# Engineering a nanobody against Leptospira glyoxalase

Target, glyoxalase from Leptospira: MIKFNQVMLYVNDQKRIADFWVNHFGYKVEGREEYGETFAIILSDGRPNSTKLVLQNKAAVAAANPDMNLGTPSILLSTDENIDALYKRLKEEKIAVGDMVNFPNGKKVFNFPDFEGNYFAIIED

Starting nanobody (both chains numbered sequentially): EVQLVESGGGLVQPGGSLTLSCAASGSNFRIYDMAWYRQAPGKKRELVAGITSDGSLNYMDSVKGRFTISRDNAKNSVYLQMNSLRAEDTAVYYCAAMSIELLLRYGLDGYWGQGTLVTVSS

Backbone model:
């Protein structure tokens, strides 16, 4: 069995981006890893053995690895919450959510940016 | 980028049939999920039928057994066969091409046609 363990995001302001996920999406800080004068912040949805979202400092990684692709991959999340209620709450919290779309497979989906303009989407289960 | 042109709308009696066609131009038609949406006056646009890039089908409950969606990737076309039409099927019908990549990379719901009017009336 091969498991999807971690996804790395390379961000400018790790603390602000961590707060974004914690405050609006109920994520948990699982810990941090130190690399001398820099560090990574490890986030999860709080369930045991869930895939980790690992926030790396973009400038530090670029300096150490000048040829590395630091772009955000396309990440689709899913939710078992009522997606209409989630969408409304995020709008009330001033997240710049896009329009809700009922996709051809019958699932509702919307996108949103983090504070650094990295886009994600959430689809209903 | 994809451009979509719908055709086949018109006036039809209750119980009648129509076939809507959607011709796509542009590259990469095969990778999009395709769907027909409709909007009646004063109502929100609603998904009628969808066909994913891998061929999976989805229909709204009120059209199941009456409508059939299909796609022909060689002709870059999507079709909606509408049978046993009812007055509540009266709407402007829109063809759409969608993907999660459009939402994540470009902030777009999808590419949309201009719509074709279907009127079901005695």

All structures and binding outcomes described here were predicted by computer rather than measured.

## Step 1: S99V and I100W

The CDR3 mutations S99V and I100W ranked worse than the starting nanobody, which remained the template, or best design so far. W100 kept isoleucine's contacts with target L76 and F103 and added I123. However, V99 lost a light touch on target F103, and binder M98 left target V101. The bulky indole may have displaced the loop, although either mutation could have been responsible.

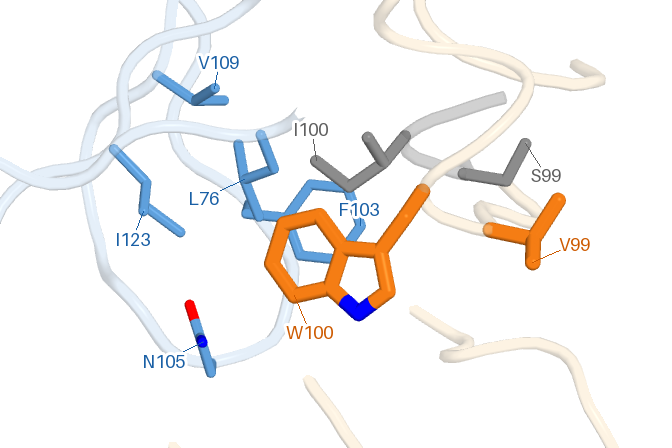
I100W and S99V near target L76, F103 and I123, with old side chains gray, new ones orange and target residues blue. The close-ups each come from a single predicted structure, whose polar contacts are dashed; the discussion ignores those that don't recur across predictions.

## Step 2: I100K

The I100K variant was predicted to bind more weakly and was discarded. Lysine still lay against target L76 and F103, so the likely cost was placing a charge on a hydrophobic patch.

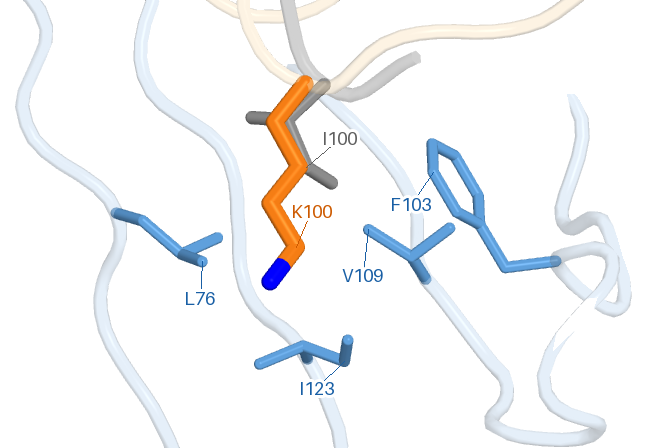
I100K beside target L76, F103, V109 and I123.

## Step 3: M98G

With M98G in CDR3, the modelled interface deteriorated, and the template stayed unchanged. Methionine had covered target V101, F103 and P104, whereas glycine only grazed P104. In this template, nothing appeared to replace the lost packing.

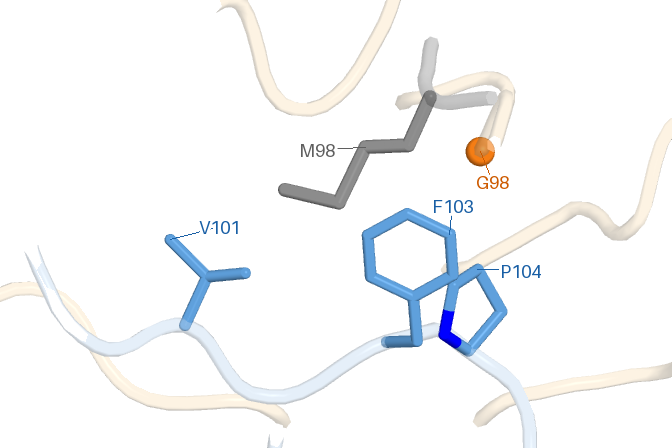
M98G with target V101, F103 and P104.

## Step 4: T52Y and L104F

Together, T52Y in CDR2 and L104F in CDR3 ranked far worse and were dropped. T52 had rested on target N105, and L104 on target S74, I75, F120 and A121. Either aromatic ring may have been too large, but the variant could not be placed reliably on the target, leaving the cause unknown.

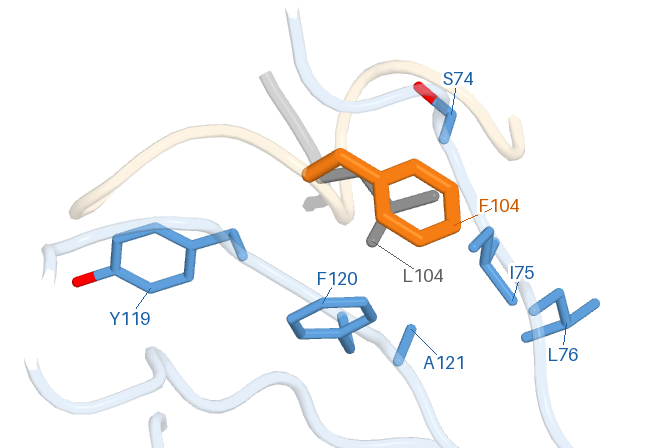
L104F among target S74, I75, F120 and A121.

## Step 5: N58R and G107I

N58R in CDR2 and G107I in CDR3 were predicted to destabilize the complex greatly, and neither was kept. N58 had contacted target N105, while G107 had brushed target N111. Both mutations added bulk, but no dependable structure emerged to show whether crowding was the problem.

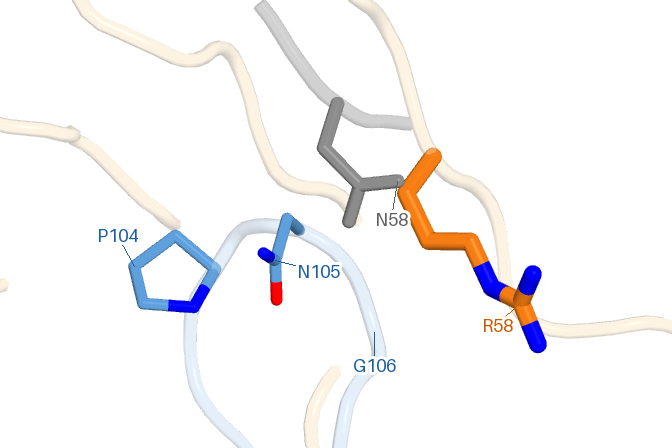
N58R beside target P104, N105 and G106.

## Step 6: L104I and Y106F

With L104I and Y106F in CDR3, the modelled interface improved, and this variant became the template. I104 retained target S74, F120 and A121, exchanged I75 for L76, and formed a backbone hydrogen bond to target N111. F106 lightly touched that asparagine, whereas tyrosine had lacked a steady contact. The β-branched isoleucine may have seated the backbone better against the target's strands, although its effect was not separated from that of Y106F.

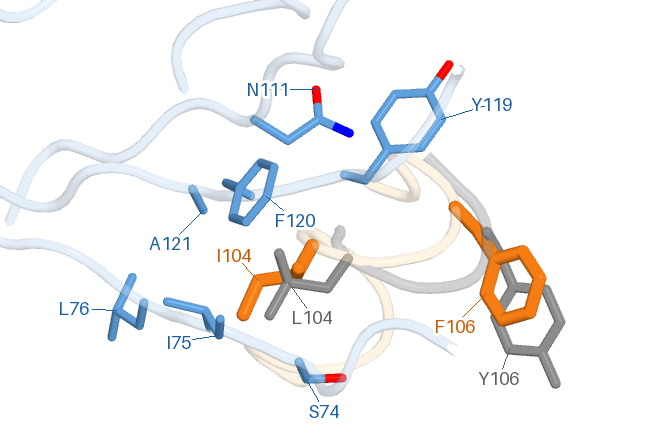
L104I and Y106F with target S74, L76, N111, F120 and A121.

## Step 7: S99N and R105L

The CDR3 pair S99N and R105L was expected to reduce affinity sharply and was rejected. Binder position 99 skimmed target F103 both before and after. R105 had lightly touched target S74 and Y119, while leucine packed against S74 alone. These small changes did not explain so large a setback.

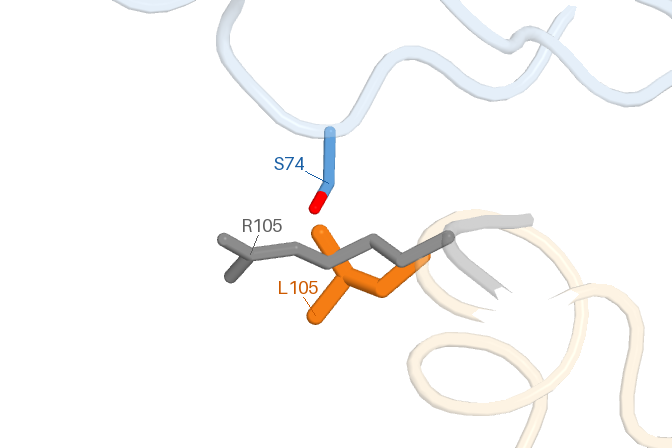
R105L next to target S74.

## Step 8: D109L

On its own, D109L in CDR3 ranked worse, so the template stood. Both side chains lay against target V101. In the starting complex, the aspartate had also been near the like-charged target D99, so its removal might have seemed helpful. The contacts offered no reason for the decline.

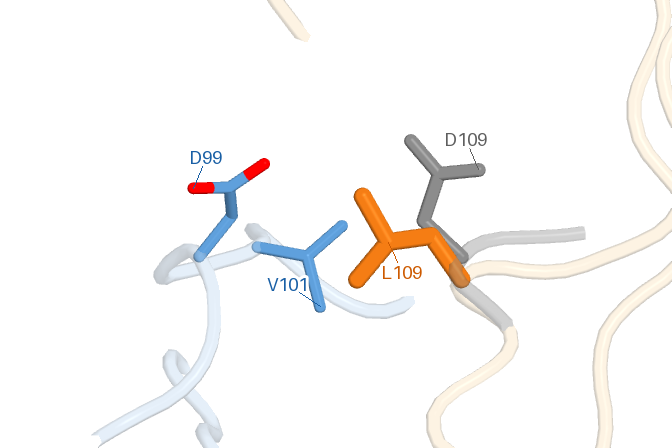
D109L near target D99 and V101.

## Step 9: T52N and L103S

A variant carrying T52N and L103S was predicted to bind more weakly and was set aside. Threonine's packing on target N105 gave way to glancing contacts with P104 and N105. In CDR3, S103 lost leucine's packing on target V109 and its backbone hydrogen bond to target N111. These losses apparently outweighed gains elsewhere, including binder L108 reaching target V109.

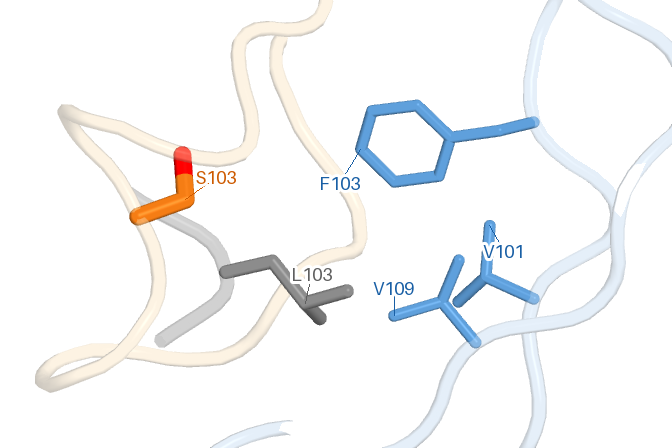
L103S with target V101, F103 and V109.

## Step 10: D54G and D109L

Combining D54G with D109L was predicted to stabilize the complex, and both entered the template. Binder position 109 shifted from target V101 to D99, while position 54 in CDR2 made no steady contact in either form. Because D109L alone had ranked worse on the same template, D54G made the difference, by itself or in combination. Its effect was presumably indirect, perhaps through loop flexibility or reduced negative charge.

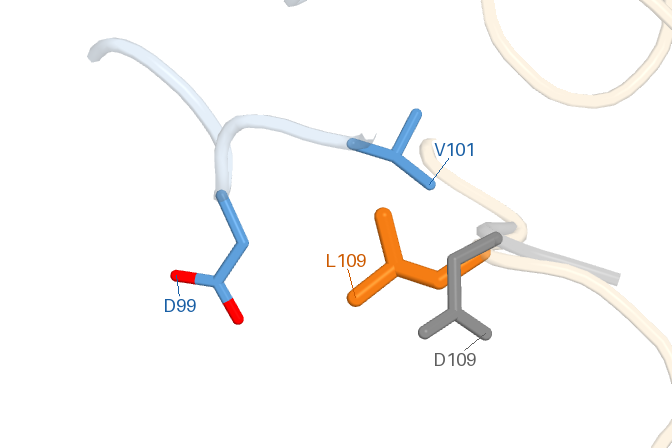
D109L alongside target D99 and V101.

## Step 11: N58G

N58G was expected to reduce affinity and was not retained. Asparagine had packed against target N105, but glycine only skimmed P104 and N105. Binder M98 also lost target V101 and F103, and binder L109 lost target D99, suggesting that this CDR2 side chain helped to position the wider interface.

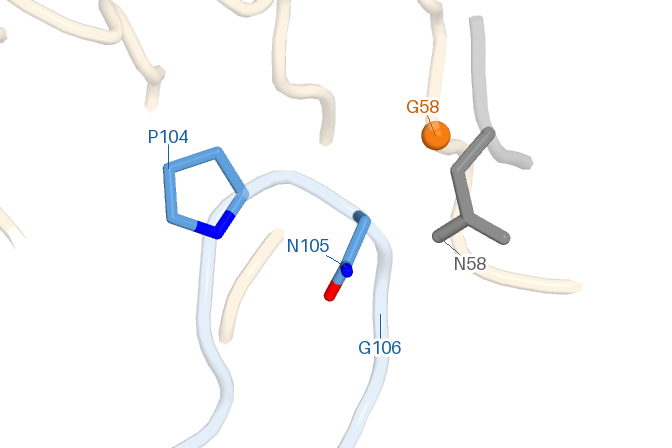
N58G near target P104, N105 and G106.

## Step 12: R105L

Tested alone, R105L ranked far worse, and the template kept its arginine. In this template, R105 formed hydrogen bonds to target S74 and the backbone of target T72. Leucine's side chain could form neither and merely brushed S74. Binder I104 gained target Y119, but binder M98 and L109 lost target V101 and D99, respectively. Losing arginine's polar reach may also have contributed to the result of step 7.

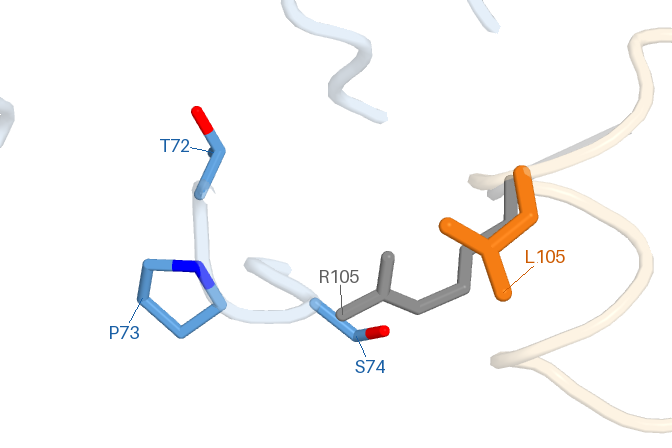
R105L with target T72, P73 and S74.

## Step 13: M98G

Made in the current template, the M98G variant was predicted to bind more tightly and became the new template. Glycine gave up methionine's packing on target V101, F103 and P104, only grazing the last two, and binder D33 loosened from those two as well. In return, binder E101 formed a hydrogen bond to target S74, and binder I104 reached target I75. Binder N58 traded packing on target N105 for a hydrogen bond to the backbone of target P104.

The same mutation had ranked worse in step 3, so its value depended on the mutations acquired since. Binder L109 now lay against target V101 and P104, and may have supplied hydrophobic cover that aspartate could not.

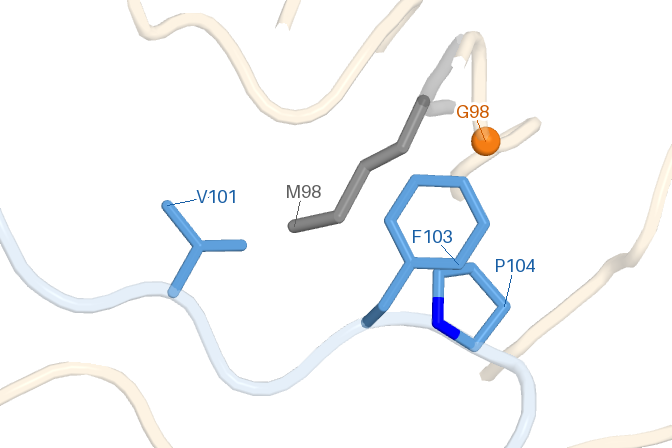
M98G beside target V101, F103 and P104.

## Step 14: I104V and L109I

I104V with L109I ranked about the same, leaving the template unchanged. V104 lost target I75 and L76 but kept S74, Y119, F120, A121 and the backbone hydrogen bond to N111. I109 preserved the contacts with target V101 and P104. Binder E101 lost its hydrogen bond, while binder N58 gained target G106 and binder L103 gained target F103. Gains and losses apparently balanced.

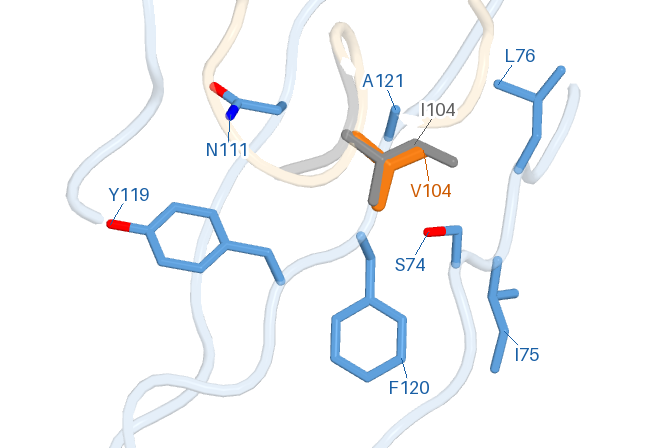
I104V among target S74, I75, L76, N111, Y119, F120 and A121.

## Step 15: D33I

With D33I in CDR1, the modelled interface deteriorated, and the mutation was dropped. Isoleucine packed against target F103 and P104, which aspartate had only brushed, and binder L47 and L103 also gained packing. However, binder T52 lost target N105, binder N58 lost its hydrogen bond to target P104, and binder I104 lost target I75. Closer local packing seemed to come at the expense of the overall fit.

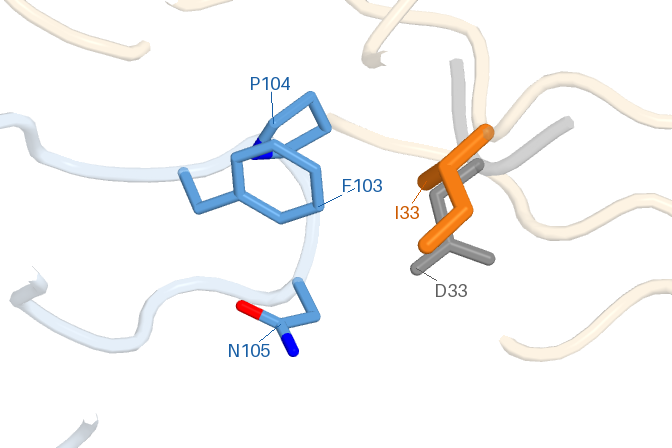
D33I facing target F103, P104 and N105.

## The final design

The best design came from step 13. It carried D54G, M98G, L104I, Y106F and D109L, and ranked far better than the starting nanobody, with a confidently predicted interface.

Final sequence: EVQLVESGGGLVQPGGSLTLSCAASGSNFRIYDMAWYRQAPGKKRELVAGITSGGSLNYMDSVKGRFTISRDNAKNSVYLQMNSLRAEDTAVYYCAAGSIELLIRFGLLGYWGQGTLVTVSS

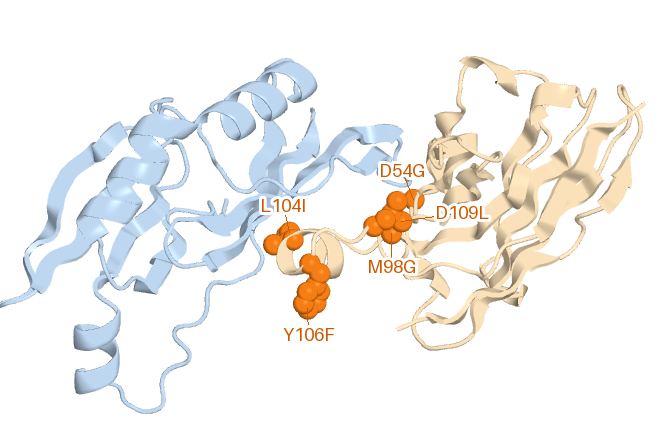
The final complex, with the target pale blue, the binder pale orange and side chains that differ from the start as orange spheres.

## What this target wants from a binder

The predictions favored aliphatic CDR3 side chains against the target's largely hydrophobic strands. Binder I100 covered target L76 and F103, binder L103 covered target V101 and V109, and binder I104 spanned target S74 to L76 and Y119 to A121. Binder positions 103 and 104 also made backbone hydrogen bonds to target N111. Valine at 104 was tolerated alongside isoleucine at 109.

Around this core, the predictions favored polar binder residues: above all R105 near target S74, along with T52 and N58 at the target's P104–N105 loop. Binder A35 on target P104, binder Y37 and L47 on target N102, and binder E101 on target S74 completed the interface but were never varied.

The results argued against lysine at binder position 100, leucine at 105, glycine at 58 and isoleucine at 33. Aromatic rings at 52, 100 and 104, arginine at 58 and serine at 103 were also disfavored, though tested only in pairs. Finally, context mattered: L109 was favored only with G54, and G98 only once the other four mutations were present.